Antibody Fv design against an Acinetobacter SinR family protein

The binder covers a patch made of one face of a helix, the tryptophan-rich strand that follows it, and nearby loops. The target is a SinR family protein from Acinetobacter, possibly a single domain of it. All structures and binding outcomes here come from computation, and none is measured.

Target sequence: MMKRRYIICLQNLTEEHNNKLREFFKSNGLGWWHWVGDTWFVTDSSDKFSAGDIRNKVKEIVPGERFVVVEINEKSDTWAGVTTNDPEKKMFSWFKKVWKK

Starting heavy and light variable domains: VH: QVQLVQSGGGVVQPRRSLRLSCAASGFTFSKYDMHWVRQAPGKGLEWVAVIYAYTGEKYYADSVKGRFTVSRDNSKNTLYLQMNSLRAEDTSVYYCAREREDDPGMSNVQTVLDTWGQGTLVTVSS VL: QPVLTQPPSASGSPGQRVTISCSGSSSNIGIGGVNWYQQLPGTAPKLLIYSDDERASGVPDRFSGSKSGTSASLAISGLQSEDEAVYYCAAVDKNVGYNPVFGGGTKLTVL

Co-folded model of the target and the binder:
Amino acid sequence: MMKRRYIICLQNLTEEHNNKLREFFKSNGLGWWHWVGDTWFVTDSSDKFSAGDIRNKVKEIVPGERFVVVEINEKSDTWAGVTTNDPEKKMFSWFKKVWKK
Amino acid sequence: QVQLVQSGGGVVQPRRSLRLSCAASGFTFSKYDMHWVRQAPGKGLEWVAVIYAYTGEKYYADSVKGRFTVSRDNSKNTLYLQMNSLRAEDTSVYYCAREREDDPGMSNVQTVLDTWGQGTLVTVSS
Amino acid sequence: QPVLTQPPSASGSPGQRVTISCSGSSSNIGIGGVNWYQQLPGTAPKLLIYSDDERASGVPDRFSGSKSGTSASLAISGLQSEDEAVYYCAAVDKNVGYNPVFGGGTKLTVL
Repeated sequence: MMKRRYIICLQNLTEEHNNKLREFFKSNGLGWWHWVGDTWFVTDSSDKFSAGDIRNKVKEIVPGERFVVVEINEKSDTWAGVTTNDPEKKMFSWFKKVWKK
Repeated sequence: QVQLVQSGGGVVQPRRSLRLSCAASGFTFSKYDMHWVRQAPGKGLEWVAVIYAYTGEKYYADSVKGRFTVSRDNSKNTLYLQMNSLRAEDTSVYYCAREREDDPGMSNVQTVLDTWGQGTLVTVSS
Repeated sequence: QPVLTQPPSASGSPGQRVTISCSGSSSNIGIGGVNWYQQLPGTAPKLLIYSDDERASGVPDRFSGSKSGTSASLAISGLQSEDEAVYYCAAVDKNVGYNPVFGGGTKLTVL
């Protein structure tokens, strides 16, 4: 099963926007990571969505905002990050368990 | 202190209707997705329905689609399951369950049912 | 016909370690987190483990979970008589609209 990976660069999100995005992701089996501003990292294990499909739904949830959806296609991608206030090291565990799997 | 208290069960004849209630306390009910899960006598758990907190979207197991309706009244902190056209195979203990809130920054594609009601027996018998 | 497969029973003596397996597929365990529930006789299920290996609040550390590929395991060390219960694994399933499916349950007998 091929996992598709997206980065959604949004801005000016409210908590209402965040809750609606989470429900959209949940109902469609999308994993998500949202720790840096309004940028979301999203995984689709079902090969159901293109970047355009995600853009269309996000546009309904966050109307009137400028944003971009980028798909990452290479399995050789790497990541590295620095976090603070993460004593159980949960922020990066998601990249190991969900994103790179 | 988080609590789900259920009511509304009983014995009914096939093709009749029942409504189950699940009263919540000890948490902000309107923020949580809520589920129904059933267990036939001597059998395992079967997921039945969910209602989402924000959009109010509802999803059902195939075995109950078109016959059961989940709903919520946030002003009364109460979850409902309307069961129509009941069949013998609907005989079960019905549990309401609260879904755990995800960490605000990430989700591991899952449904975590962290609080369960005590269960309500529904018996569908001629 | 549970989507997730568990052995129907398991047993162990007090103080021993027991493991309960849960076998799924790329449509469920392979896409998301595995949860475990304990159901004591005559009671509602109780959450033990979520996200494969995270213990729920108040669950002793002698309960542990793990996942490898499309399979998961619950381990109970230091077995106690109050651990006698039915244990269910759960995950979301893409063919059920990413809603929960449960294993058939494993009845654990102590002694």

Numbering runs sequentially along each chain and follows no antibody scheme. Binder residues are marked heavy or light. At the start, CDR-H2 lies against the target helix around Glu23, Lys26 and Ser27, while CDR-H3 runs along target Trp32 to Trp35. The light chain reaches target Asn28, Gly29, Ser45 and Ser46. Each candidate is built on the current lead and compared with it.

Candidate 1. With light glutamate 54 to aspartate, the predicted affinity holds steady. This CDR-L2 position makes no lasting target contact with either side chain, so shortening the acid probably leaves the interface undisturbed. The starting design remains the current lead.

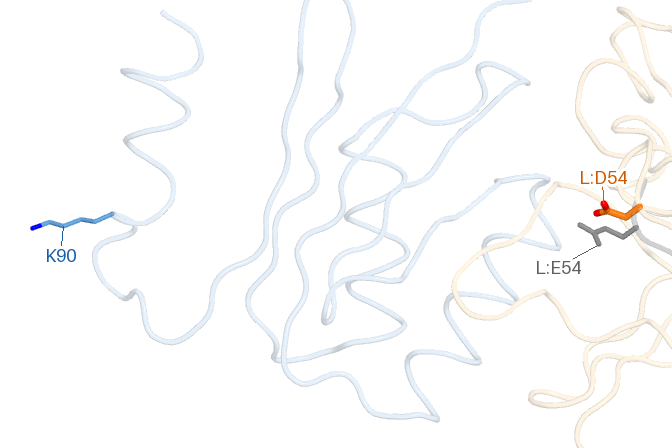
Light glutamate 54 to aspartate with target Lys90, showing the old side chain in gray, the new one in orange and the target in blue. Only one of the repeated predictions is pictured each time, with dashes for its possible hydrogen bonds; the discussion ignores those that don't recur across predictions.

Candidate 2. Light glycine 30 to alanine brings no predicted gain or loss. Neither residue engages the target steadily from this spot in CDR-L1, and the added methyl group is not carried forward.

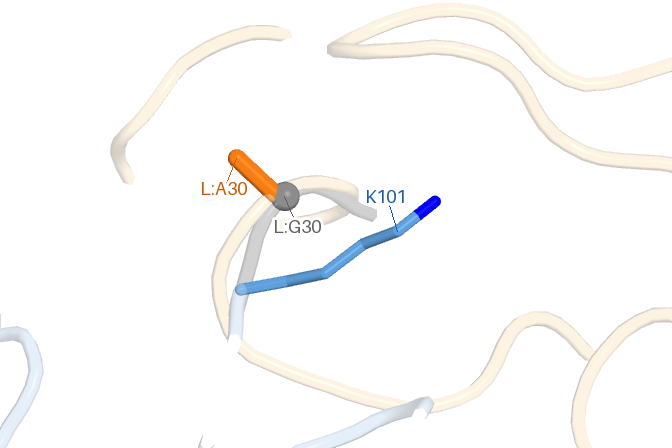
Light glycine 30 to alanine, with target Lys101.

Candidate 3. Heavy tyrosine 52 to phenylalanine, paired with heavy proline 104 to phenylalanine, is computed to be inconsequential. In CDR-H2, heavy Phe52 still rests on target Glu23 and Lys26 but loses Ser27. In CDR-H3, where the proline only grazes the target, heavy Phe104 lies against target Trp35 and hydrogen bonds to it through the backbone. Heavy Gly105 loses its own bond to that tryptophan, and heavy Glu57 and Arg100 come near like charges. Gains and losses may cancel, and neither substitution is kept.

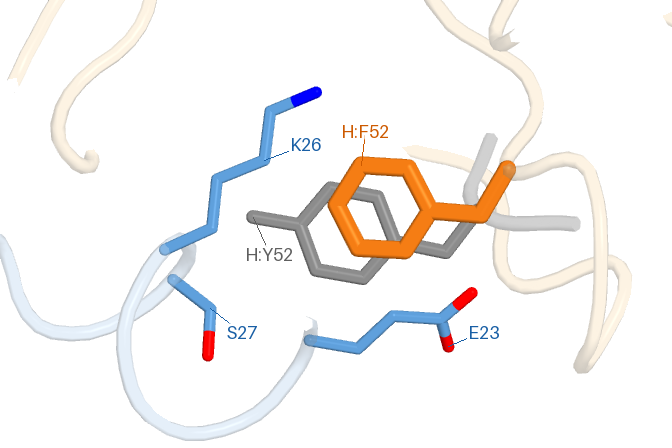
Heavy tyrosine 52 to phenylalanine, with target Glu23, Lys26 and Ser27.

Candidate 4. For heavy proline 104 to aspartate with heavy asparagine 108 to tyrosine, the modelled affinity stays about level. Heavy Asp104 adds a backbone hydrogen bond to target Trp35, while heavy 108, also in CDR-H3, finds no steady partner before or after. Neither new side chain appears to do much, and the current lead stands.

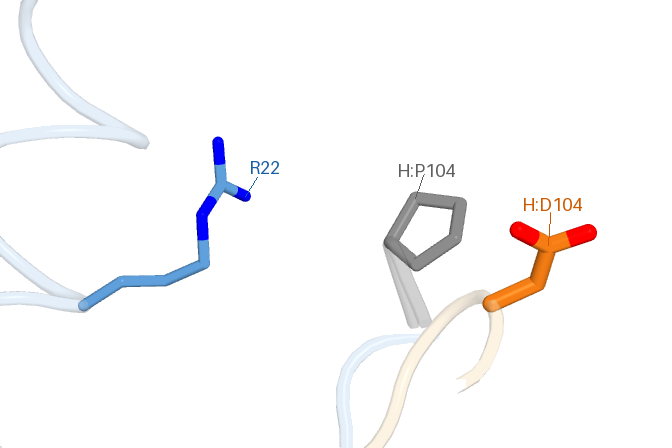
Heavy proline 104 to aspartate, with target Arg22.

Candidate 5. Heavy glycine 105 to serine with light tyrosine 98 to glutamate is dropped, as it is predicted to bind worse. In the current lead, heavy Gly105 uses its backbone to bond with target His34 and Trp35. Light Tyr98, in CDR-L3, covers target Asn28 and Gly29 and hydrogen bonds to Ser46. The candidate has no reliable pose. Trading that ring for a charge could be costly, as could restricting the CDR-H3 backbone, but the effects cannot be separated.

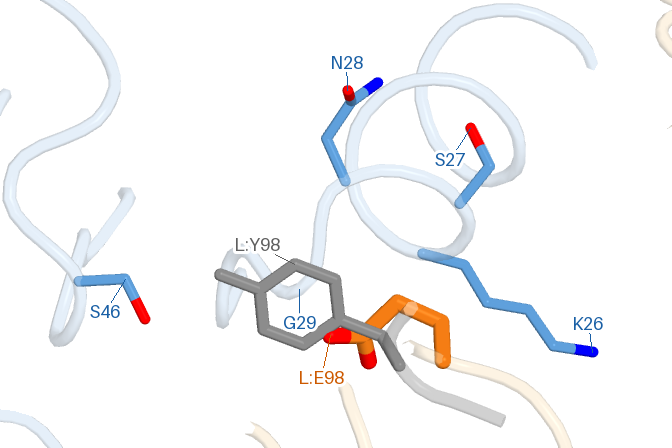
Light tyrosine 98 to glutamate, with target Lys26, Ser27, Asn28, Gly29 and Ser46.

Candidate 6. Heavy tyrosine 52 to proline is predicted to be strongly detrimental. The tyrosine spans target Glu23, Lys26 and Ser27, and without it the model cannot place the binder with confidence. Proline probably both removes that broad contact with the helix and distorts CDR-H2. It is discarded.

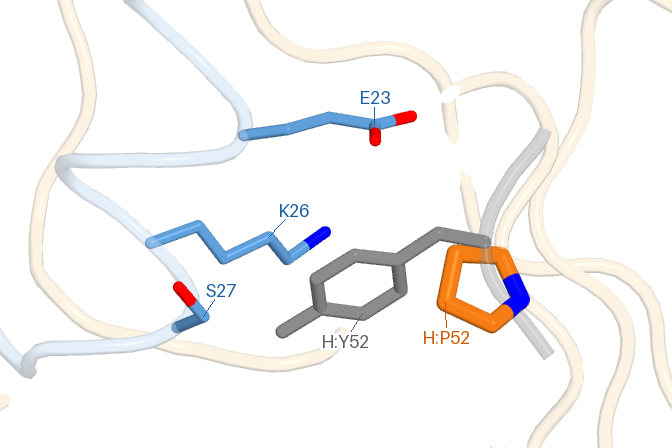
Heavy tyrosine 52 to proline, with target Glu23, Lys26 and Ser27.

Candidate 7. With heavy tyrosine 59 to leucine and heavy proline 104 to lysine, the computed affinity declines. Heavy Tyr59 in CDR-H2 leans on target Ser27, and heavy Pro104 just brushes target Arg22, Trp32 and His34. No dependable pose emerges. Losing the ring or bringing a positive charge near that arginine might be responsible, and both substitutions are left behind.

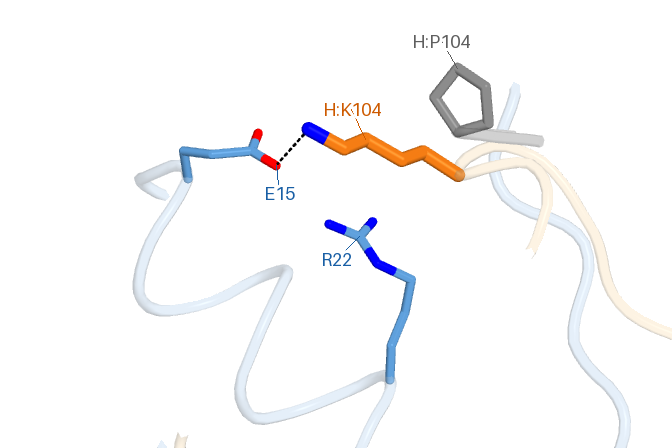
Heavy proline 104 to lysine, with target Glu15 and Arg22.

Candidate 8. Heavy valine 109 to tyrosine with light lysine 94 to leucine yields neither gain nor loss in predicted binding. The CDR-H3 valine sits on target Gly29 and Leu30, whereas the tyrosine reaches Gly31, bonding to its backbone and to Thr43. Light 94 in CDR-L3 stays marginal. Heavy Asp102 gains a salt bridge to target Lys26, but light Tyr98 loses target Asn28 and its bond to Ser46. This looks like an even exchange, and the current lead is unchanged.

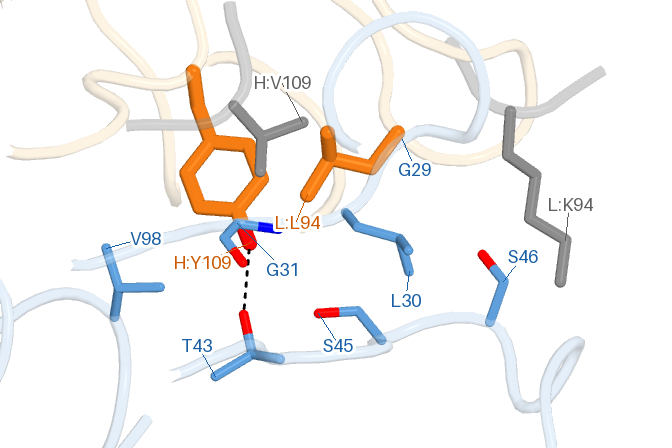
Heavy valine 109 to tyrosine and light lysine 94 to leucine, with target residues including Gly29, Leu30, Gly31, Thr43 and Ser46.

Candidate 9. Heavy tyrosine 52 to tryptophan with light tyrosine 98 to aspartate is modelled as highly detrimental. Two contacting rings change at once, one on the target helix and one over target Asn28 and Gly29, and the resulting pose is uncertain. Tryptophan may be too bulky, or aspartate too small and charged. Either could explain the result, and neither is kept.

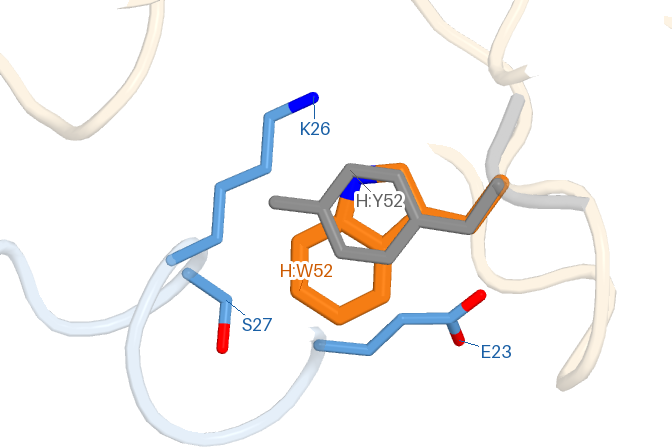
Heavy tyrosine 52 to tryptophan, laid onto the earlier design's pose, with target Glu23, Lys26 and Ser27.

Candidate 10. For heavy serine 107 to glycine with light tyrosine 98 to phenylalanine, the predicted affinity improves. Heavy Gly107 in CDR-H3 gives up the serine's packing on target Trp32 but retains the bond between their backbones. Light Phe98 cannot hydrogen bond to target Ser46, yet it now lies against Ser46 and Lys48 as well as Asn28 and Gly29.

Elsewhere, heavy Pro104 settles on target Trp35 and the heavy Gln110 backbone bonds to target Lys26. Heavy Asp33 loses its salt bridge to that lysine, and heavy Gly105 its bond to Trp35. Wider ring contact and a more flexible loop may both help, though neither is tested alone. The pair becomes the current lead.

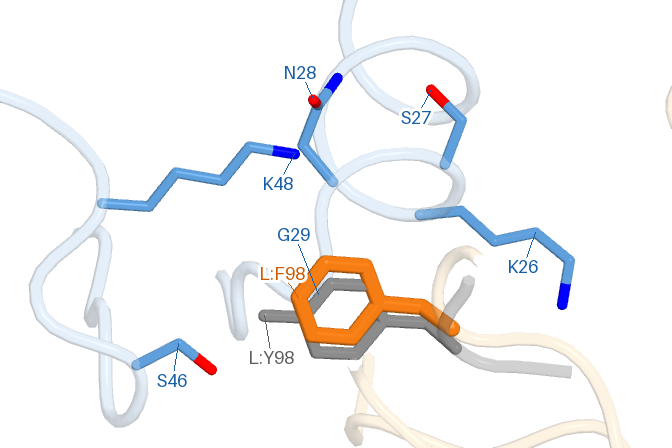
Light tyrosine 98 to phenylalanine, with target residues including Asn28, Gly29, Ser46 and Lys48.

Candidate 11. Heavy tyrosine 54 to leucine is expected to bind worse and is dropped. In the current lead, this CDR-H2 tyrosine lies along target Glu16, Asn19 and Lys20 and hydrogen bonds to Glu16. Leucine touches Asn19, Lys20 and Glu23 and keeps the backbone bond to Glu23, but its side chain cannot hydrogen bond. Heavy Tyr52 and Tyr59 also lose helix contacts, and the return of the heavy Asp33 salt bridge apparently does not compensate.

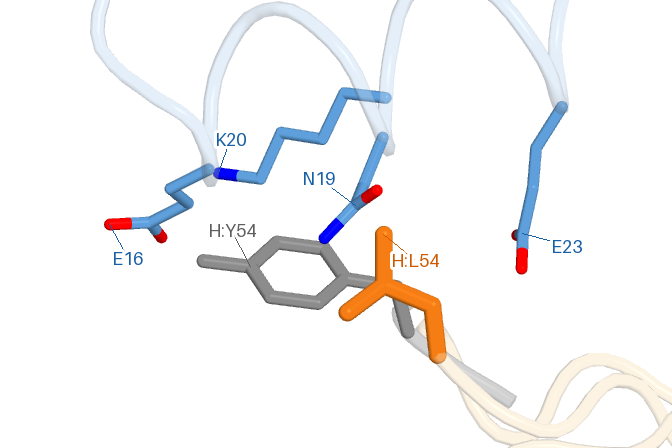
Heavy tyrosine 54 to leucine, with target Glu16, Asn19, Lys20 and Glu23.

Candidate 12. The computed verdict on heavy glycine 105 to aspartate is detrimental. The backbone bond to target His34 survives, and the aspartate now rests on target Trp35, but heavy Pro104 loses its contact there. Heavy Asp33 and Asp102 gain salt bridges to target Lys26 as the heavy Gln110 bond disappears. The contacts give no clear explanation, though a need for glycine's flexibility would also fit candidate 5. Glycine stays.

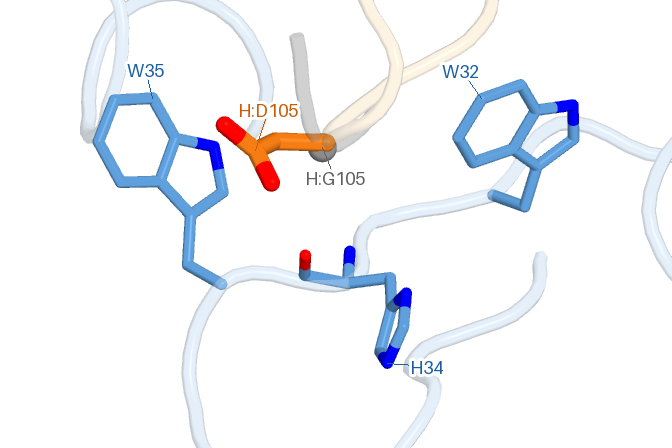
Heavy glycine 105 to aspartate, with the old binder laid onto the new pose beside target Trp32, His34 and Trp35.

Candidate 13. With heavy alanine 53 to lysine, the modelled affinity rises. Both residues only skim target Glu23 from CDR-H2, so direct contacts do not account for the gain. Longer-range attraction to the glutamate is possible, although no salt bridge appears. This candidate is the new current lead.

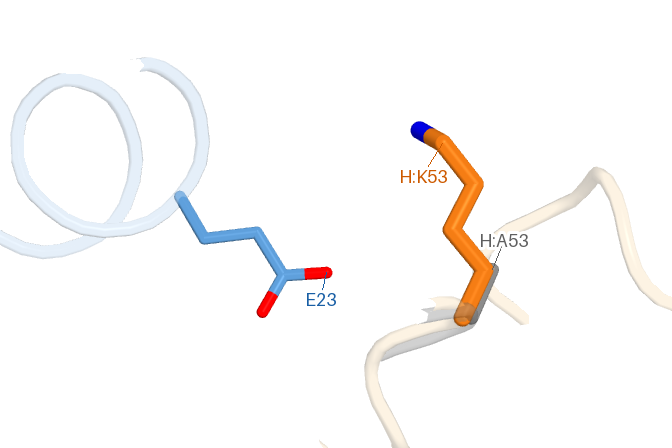
Heavy alanine 53 to lysine, with the old binder laid onto the new pose beside target Glu23.

Candidate 14. Heavy aspartate 33 to tyrosine is predicted to bind better and is kept. In the current lead, this CDR-H1 aspartate sits near the like charge of target Glu23 and no longer pairs with Lys26. Tyrosine hydrogen bonds to Glu23 and lies against both residues, while heavy Thr55 loses some packing on Glu23. The gain probably comes from replacing a repulsion with a neutral hydrogen bond donor.

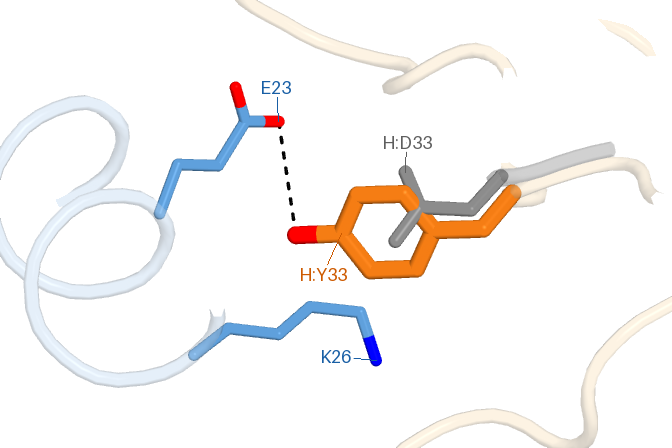
Heavy aspartate 33 to tyrosine, with target Glu23 and Lys26.

Candidate 15. Heavy tyrosine 54 to methionine is computed to be detrimental. Methionine stretches over target Glu16, Asn19, Lys20 and Glu23, but forfeits the tyrosine's hydrogen bond, which in the current lead goes to Asn19. Heavy Tyr33 also loses its bond to target Glu23, and light Phe98 leaves target Lys48. As with leucine, nonpolar contact seems a poor replacement for a ring with a hydroxyl, so tyrosine stays.

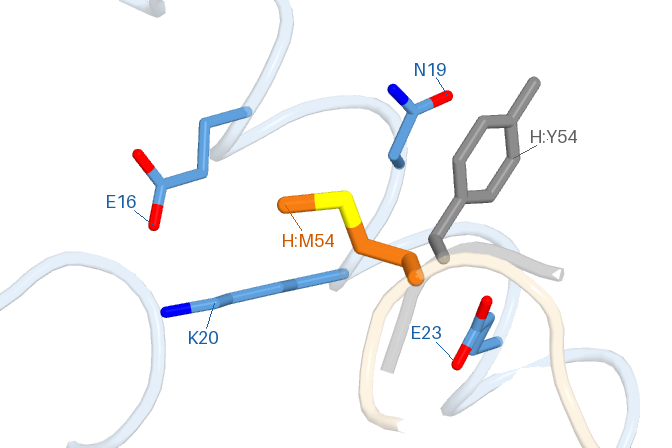
Heavy tyrosine 54 to methionine, with target Glu16, Asn19, Lys20 and Glu23.

The best design overall is candidate 14, which carries heavy Tyr33, Lys53 and Gly107 and light Phe98. It is predicted to bind far better than the start, with moderate confidence in the modelled interface.

Final sequences: VH: QVQLVQSGGGVVQPRRSLRLSCAASGFTFSKYYMHWVRQAPGKGLEWVAVIYKYTGEKYYADSVKGRFTVSRDNSKNTLYLQMNSLRAEDTSVYYCAREREDDPGMGNVQTVLDTWGQGTLVTVSS VL: QPVLTQPPSASGSPGQRVTISCSGSSSNIGIGGVNWYQQLPGTAPKLLIYSDDERASGVPDRFSGSKSGTSASLAISGLQSEDEAVYYCAAVDKNVGFNPVFGGGTKLTVL

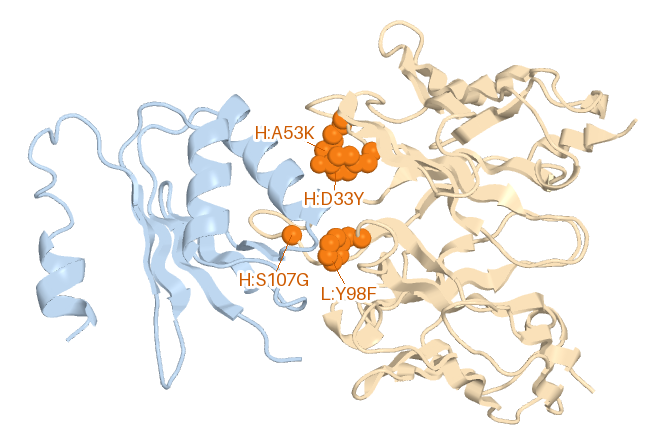
The final complex, with the target in pale blue, the binder in pale orange and side chains that differ from the start as orange spheres.

Against the target helix, the predictions favor aromatic side chains, with tyrosine at heavy 33, 52 and 54. Target Glu23 takes hydrogen bonds from heavy Tyr33 and Thr55, and target Lys26 pairs with heavy Glu99. Lysine at heavy 53 is also favored, for reasons that remain unclear. Along the target strand, heavy Gly105 and Gly107 supply backbone bonds to His34 and Trp32, while heavy Pro104 and Met106 rest on tryptophans. At light 98, the favored design sets an uncharged ring over target Asn28, Gly29, Ser46 and Lys48.

The predictions argue against an acid at heavy 33, proline at heavy 52, leucine or methionine at heavy 54, and aspartate at heavy 105. Acids at light 98 and tryptophan at heavy 52 also look unfavorable, though they appear only in paired substitutions.